The target was an HNH endonuclease, a member of a family of nucleic-acid-cutting enzymes, and the sequence used may represent a single domain.

Target sequence: MYKTEKRTLRQNKMIHALISDIVKHTYNDFEATKPRSFSNDCRVVKETLKVAYAAEANLPGDFSTAKLSKIQARDFISSIIEFCFQFDIPLSASGLQMTDDINRYLFLCIKYRKCAVTGRRGEIHHVDPVGAGRDRRNYDHSKSRLICLSREMHTEAHQIGWLTFKSKYHVDGIILSPEAVKELNI

The site was a largely helical surface on which nonpolar side chains lay among polar and charged ones. A helical minibinder of 67 residues faced it with its second and third helices.

Starting binder: MKKIEIKRKYKELSRRFYNLSRKPNPSYEEILSLFASIYSVRKDVDDDEIIASFPFMLIELLKKLIQ

Here is the predicted structure of the unmutated complex.
């Protein structure tokens, strides 16, 4: 166990918050009629996701039982956020507050069409202005910073300006490779 | 993973899910094994029918684990 490589208290809180959101979603999707230990349910779901993640990532057999390093926790947090996005599980706090890897989070928002600020359904927007005379259908999206925002958040960004919006919500646009733009149908 | 391979895997996993759902007392290991198998292919899905099925199966397996 490594002091400098051990997951931080902040990362541990993020993991617990994300697992809590998943467990609450499970309760809401199926109304439990019998009192259960919320803490035990979170432990079981966390360990299940650790085992499944380790198997997917072809990680060492002791990953599921070992304490996570700082890097392992970062990657695990990102995997849990993607799970939530993939299955429309709402995050109780802003994903910006739950991520340890902001660029990965912003990419996942674009991939799953989730508003980077609210977590609601969003659309992909260009942060940089589109040049005059350029056909939008032929615009090279790999040259512009992209962000996924709900209609409400995009409207606010226009009203207050991007620099003010960026500062207010602590977001940014990201550049995607041409391959990613094509794969994500942007 | 190719579309043909995804559809074959979907049919296999759906059969396992159906059989496990009918089992009166499935073990933790059985549930976890199926969960991990579905989890490993969930990102490769682009078929509208399969996209809805894997989320449903994974959530139902979580319910079995916490109930």
């Amino acid at each position: 166990m490594y002091k400098t490589e051990k997951r931080t208290l902040r990362q541990n809180k993020m993991i617990h918050a994300l697992i809590s959101d998943i467990v609450k979603h499970t309760y809401n999707d199926f109304e439990a009629t019998k009192p259960r230990s919320f803490s035990n349910d979170c432990r079981v779901v966390k360990e299940t996701l650790k085992v499944a993640y380790a198997a997917e990532a072809n990680l060492p057999g002791d990953f599921s039982t070992a304490k996570l390093s700082k890097i392992q926790a970062r990657d695990f947090i990102s995997s849990i956020i993607e799970f939530c996005f993939q299955f429309d599980i709402p995050l109780s706090a802003s994903g910006l507050q739950m991520t340890d890897d902001i660029n990965r989070y912003l990419f996942l928002c674009i991939k799953y069409r989730k508003c980077a600020v609210t977590g609601r359904r969003g659309e992909i927007h260009h942060v940089d202005p589109v040049g005059a005379g350029r056909d939008r259908r032929n615009y090279d999206h790999s040259k512009s910073r992209l962000i996924c925002l709900s209609r409400e958040m995009h409207t606010e960004a226009h009203q207050i300006g991007w620099l003010t919006f960026k500062s207010k919500y602590h977001v940014d646009g990201i550049i995607l490779s041409p391959e990613a733009v094509k794969e994500l149908n942007i | 993973m190719k579309k043909i391979e995804i559809k074959r895997k979907y049919k296999e996993l759906s059969r396992r899910f159906y059989n496990l759902s009918r089992k009166p007392n499935p073990s933790y290991e059985e549930i976890l094994s199926l969960f991990a198998s579905i989890y490993s292919v969930r990102k490769d899905v682009d078929d509208d029918e399969i996209i809805a099925s894997f989320p449903f199966m994974l959530i139902e397996l979580l319910k079995k684990l916490i109930q």

All structures and binding effects described here came from computation rather than measurement. Each mutant was made from the baseline, the best design up to that point, and compared with it.

The first mutant was R42E + I59V. In the binder's second helix, R42 formed a salt bridge with target E56 and a hydrogen bond to Q86, while I59, in the third, only grazed target H25 and I89. The prediction placed the mutant far below the baseline, with no reliable bound structure. The charge reversal probably turned attraction to E56 into repulsion, although I59V was not tested separately.

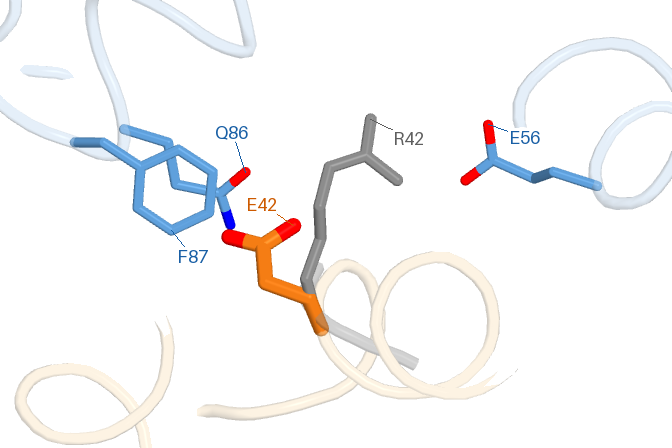
R42E is overlaid on the baseline pose near target E56, Q86 and F87, with the old side chain gray, the new one orange and target residues blue. Here and below, any dashes link polar atoms that lie close in one sampled model; some don't hold up in repeat predictions, and the text doesn't count them.

In F35D + E60L, the binder's second-helix F35 had rested on target T48, L49 and A52, and its third-helix E60 had lain near the like charge of target D29. Introducing the pair brought a steep decline in predicted binding, and no pose could be trusted. Burying a carboxylate where a phenyl ring had been likely cost more than any relief of repulsion could repay.

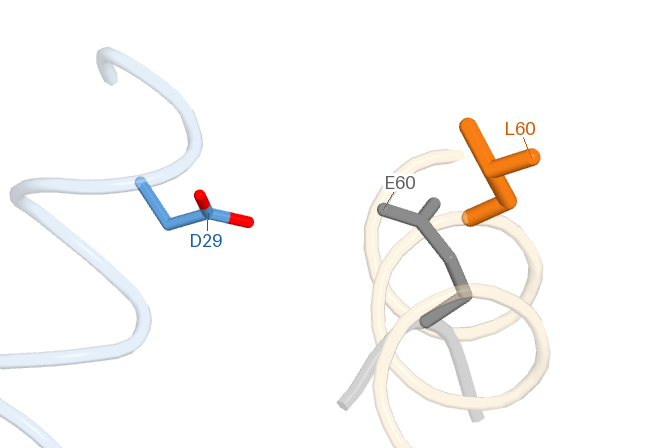
E60L is overlaid on the baseline pose beside target D29.

Y28S + F54I altered a second-helix tyrosine that brushed target T48 and a third-helix phenylalanine with no lasting target contact. The pair seemed inconsequential for predicted binding, and the baseline was retained. Neither new residue engaged the target steadily, and although binder R42 lost its hydrogen bond to Q86, both aromatic rings appeared dispensable in this design.

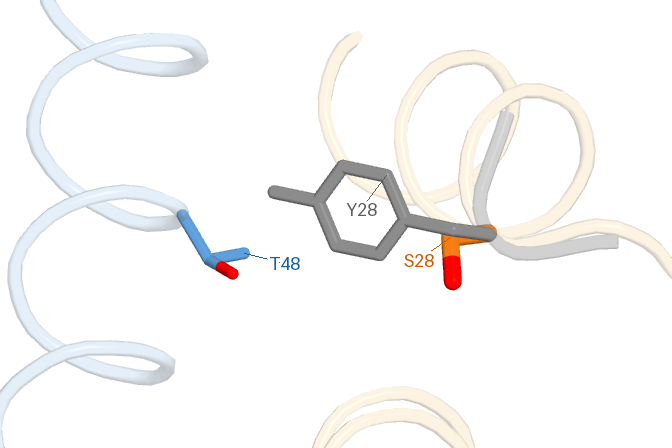
Y28S is shown beside target T48.

F35L + L62H changed the binder ring over target T48, L49 and A52, along with a third-helix leucine that lay against target V45 and F83. Taken together, the substitutions appeared strongly to disfavor binding in the model, which found no dependable pose. A polar imidazole plausibly suited the nonpolar patch poorly, and leucine may have covered less than F35 had.

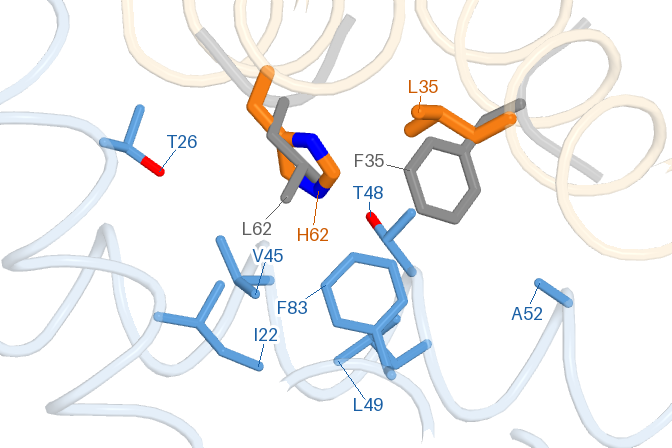
L62H and F35L are overlaid on the baseline pose among target I22, V45, T48, L49, A52 and F83.

The binder was next altered by L62F + Q67N, at the leucine touching target V45 and F83 and the terminal glutamine touching target F30. Its predicted grip was tightened, and this mutant became the baseline. F62 kept the leucine's partners and reached target I22, T48 and L49, while N67 added hydrogen bonds to target T33 and K34. Fuller packing, the new polar contacts or both evidently outweighed the loss of the salt bridge from binder K63 to target D29.

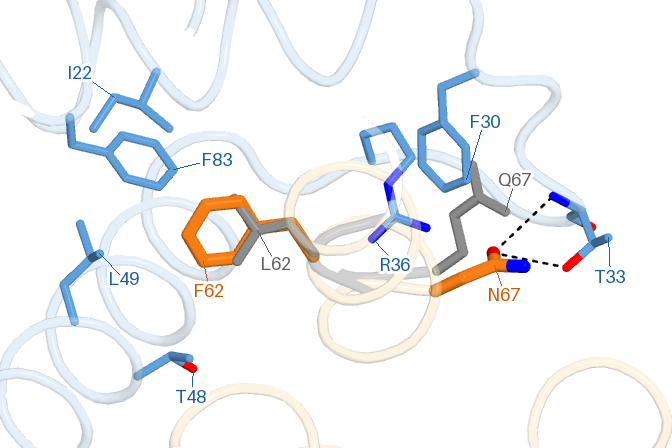
L62F and Q67N are shown with target I22, F30, T33, R36, T48, L49 and F83.

A36G + F62I replaced a second-helix alanine resting on target A52 and the newly installed ring. The mutant was predicted to underperform the baseline by a wide margin. G36 made no stable contact, I62 retained only target F83, and the backbone of binder I66 lost its hydrogen bond to target R36. Both changes stripped away nonpolar contact, and glycine may also have weakened the helix.

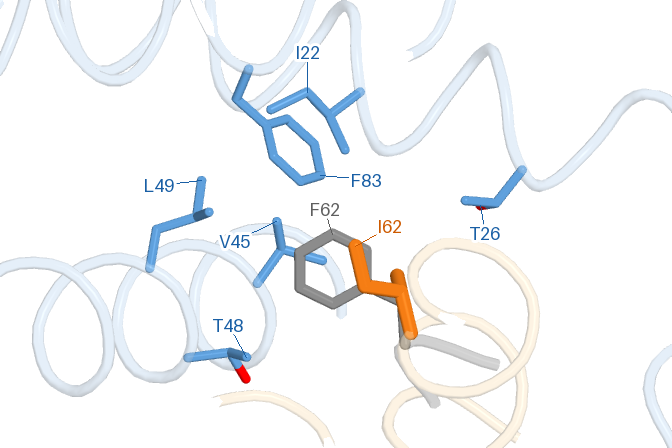
F62I is shown among target I22, T26, V45, T48, L49 and F83.

F35V + A36I involved binder neighbors that shared target A52, with F35 also covering T48 and L49. The calculation ranked the mutant well beneath the baseline. I36 reached target V51 as well as A52, but V35 held only T48, and binder K43 lost its salt bridge to target E82. Valine was probably too short to stand in for the ring, and new hydrogen bonds elsewhere did not compensate.

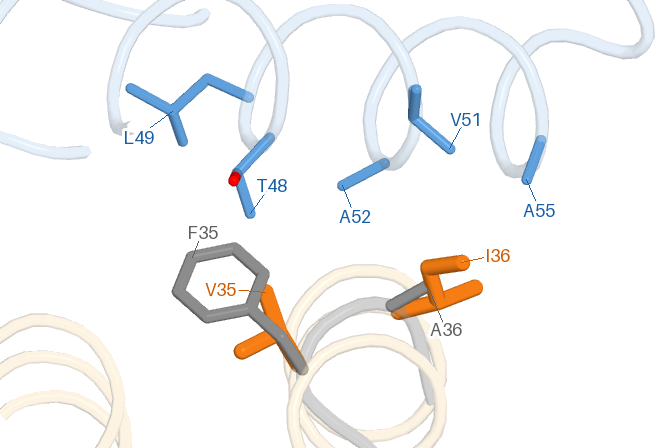
F35V and A36I are shown against target T48, L49, V51, A52 and A55.

A36V + I66M changed the alanine on target A52 and a third-helix isoleucine that contacted target F30, D41 and V44. With this pair came an improvement in predicted binding, and both substitutions were carried forward. V36 still touched A52, while M66 added target T26 and V45 and preserved the backbone hydrogen bond to target R36. The longer, flexible methionine may have fitted its recess better, though the valine could have contributed too.

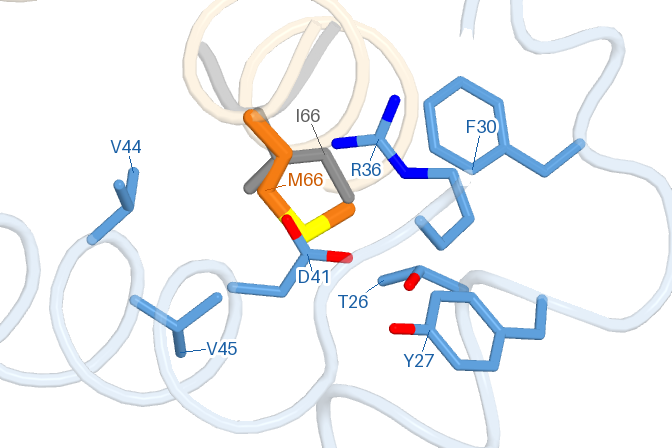
I66M is shown among target T26, F30, R36, D41, V44 and V45.

V36I + F62L revisited the binder valine on target A52 and the ring spanning target I22, V45, T48, L49 and F83. The model suggested that the pair made little difference to binding, so the baseline stood. L62 touched only V45 and T48, but I36 gained target V51, and binder I59 now met target F83 and F87. These gains may have offset the smaller side chain at 62. The tolerance of I36 also pointed to F35V as the likelier liability in F35V + A36I.

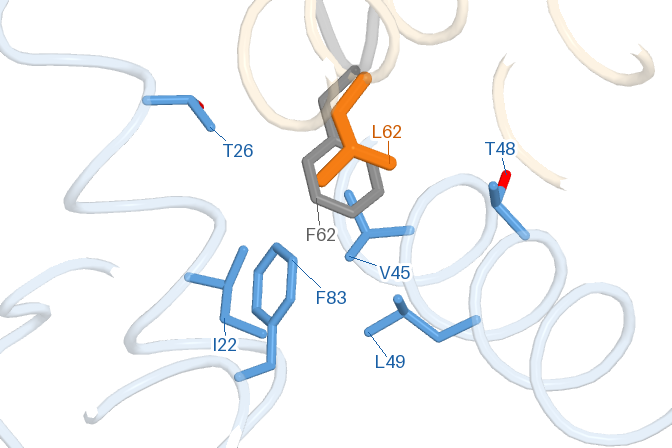
F62L is shown among target I22, T26, V45, T48, L49 and F83.

L65Q + N67Y lay at the binder's C-terminal end, where L65 leaned on target T48 and N67 hydrogen-bonded to target T33, K34 and R36. As a pair, they appeared highly unfavorable to predicted binding and left no credible pose. Glutamine made a nonpolar contact polar, and tyrosine may have been too bulky for the asparagine's bonding geometry; either could have been responsible.

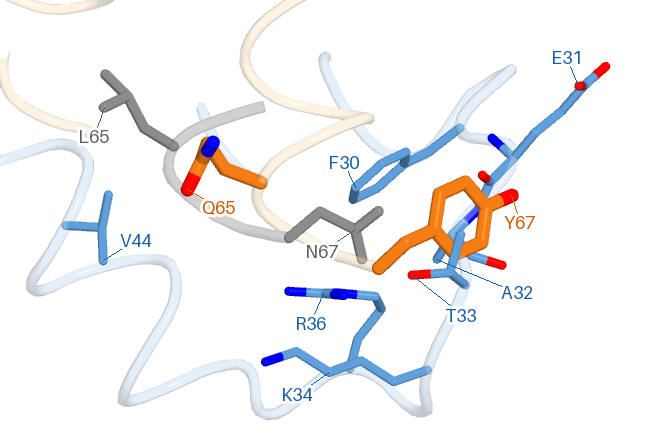
N67Y and L65Q are overlaid on the baseline pose near target F30, T33, K34, R36 and V44.

The binder was then given R42E + N67G, changing the arginine paired with target E56 and the asparagine bonded to the target loop around T33. Its computed hold was greatly loosened, with no convincing placement on the target. Glutamate again presumably faced a like charge, while glycine had no side chain to offer the loop.

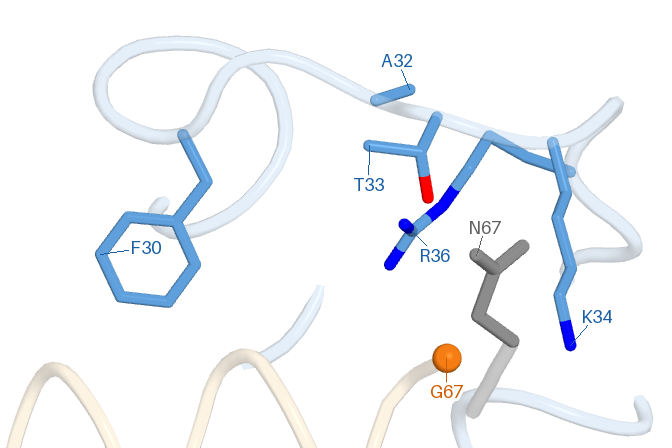
N67G is shown with target F30, A32, T33, K34 and R36.

In L32Y + K63R, the binder's second-helix L32 had contacted target T48 and V51, and its third-helix K63 had lain on target T26 and F30 while pairing with D29. The mutant fell far short of the baseline in predicted binding. It adopted a different pose, in which Y32 kept only V51 and R63 paired with target D41, hydrogen-bonded to Y27 and approached the positive charge of target R36. Either larger side chain might have displaced the binder; conserving the charge at 63 did not ensure the same fit.

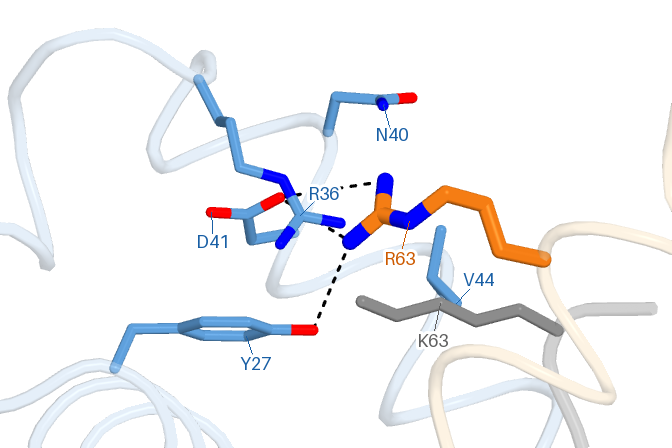
K63R is shown near target Y27, R36, N40, D41 and V44, with the old binder overlaid on the new pose.

K43H + F62M replaced a second-helix lysine, salt-bridged to target E82 but close to R104, and the ring in the nonpolar patch around target V45. Modelling put the mutant below the baseline. H43 made a hydrogen bond to E82 in place of the salt bridge, and M62 kept target I22, V45 and F83 but lost T48 and L49. Weaker electrostatics and thinner packing were both plausible causes.

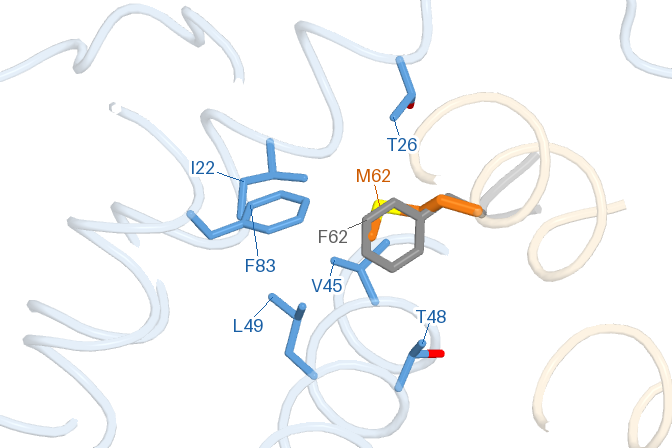
F62M is shown among target I22, T26, V45, T48, L49 and F83.

R42F + N67M altered the binder arginine that engaged target E56 and Q86 and the asparagine that engaged the T33 loop. The result was a sharp drop in expected binding, without a well-defined complex. Neither nonpolar side chain could be expected to reproduce the salt bridge or side-chain hydrogen bonds it replaced.

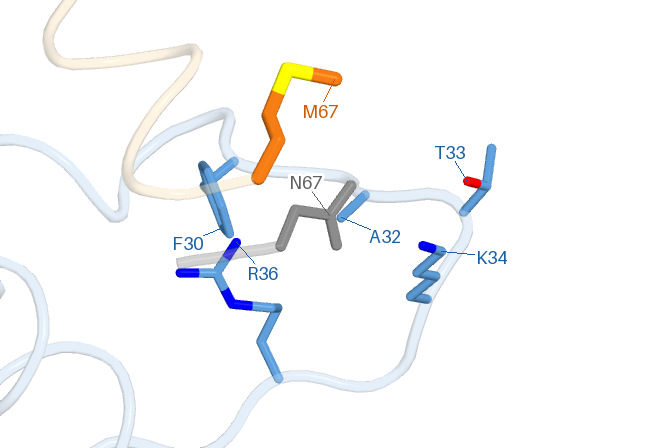
N67M is shown with target F30, A32, T33, K34 and R36.

L58V + F62K affected the binder's third helix, where L58 touched target F87 and F62 sat among target I22, V45, L49 and F83. In the model the pair seemed severely detrimental to binding, and the pose was left unresolved. Lysine would have carried a charge into nonpolar surroundings, and the shorter valine may have withdrawn from F87.

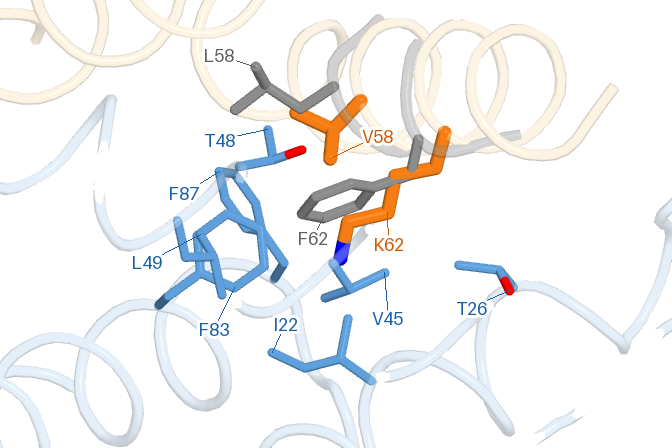
F62K and L58V are overlaid on the baseline pose among target I22, V45, L49, F83 and F87.

R42A + I59V shortened the binder arginine at target E56 and Q86 and an isoleucine that by now rested on target H25 and T26. Together they appeared to disfavor binding heavily, as computed, and yielded no trustworthy pose. Alanine introduced no repulsion, so losing the arginine's interactions may have been damaging in itself. That reading fitted every substitution at 42, although each had come with a second change.

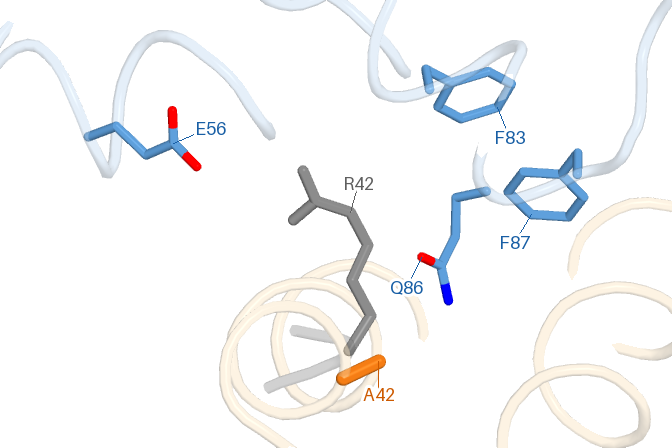
R42A is shown with target E56, F83, Q86 and F87.

The binder was also altered by P55K + I59L, at a third-helix proline touching target F87 and the isoleucine on target H25 and T26. Its predicted grip was strengthened, and the mutant replaced the baseline. K55 lay along H25 and F87 and hydrogen-bonded to H25 and the backbone of F87, whereas L59 only skimmed H25 and T26. Binder I51 and F54 also settled onto F87, and Y39 reached target Y53, although M66 lost V44 and V45. Lysine's reach and polar tip offered the likelier explanation, perhaps aided by removing a proline from the helix.

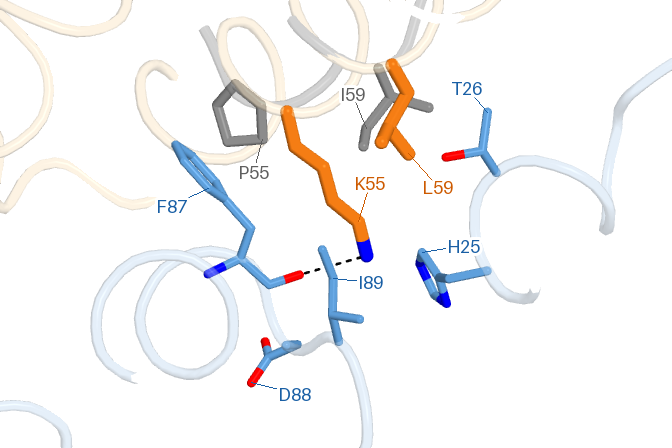
P55K and I59L are shown with target H25, T26, F87, D88 and I89.

This mutant was the best design overall. It carried A36V + P55K + I59L + L62F + I66M + Q67N and was predicted to bind far better than the starting binder, with a confidently modelled interface.

Final binder: MKKIEIKRKYKELSRRFYNLSRKPNPSYEEILSLFVSIYSVRKDVDDDEIIASFKFMLLELFKKLMN

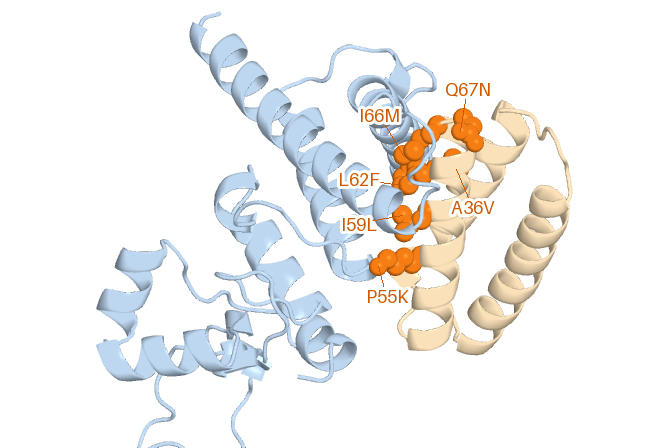
The final complex is shown with the target pale blue, the binder pale orange and the side chains that differ from the start as orange spheres.

Because substitutions came in pairs, the preferences of single positions remained inferences. The predictions favored a nonpolar core, with binder F35 over target T48, L49 and A52, Y39 against Y53 and F83, and phenylalanine at 62 between I22, V45, L49 and F83, where leucine was tolerated alongside V36I. Around this core they favored valine or isoleucine at 36, leucines at 32, 58 and 65, and methionine at 66.

At the rim, the predictions favored binder R42 opposite target E56 and Q86, K43 opposite E82, K63 opposite D29, and a lysine at 55 reaching H25 and F87. Asparagine was favored at 67, though only its hydrogen bond to target R36 persisted in the final model. The changes they argued against were replacing R42, shrinking F35, putting glycine at 36, enlarging L32 and K63 together, and placing charged or polar side chains in the core at 35 or 62.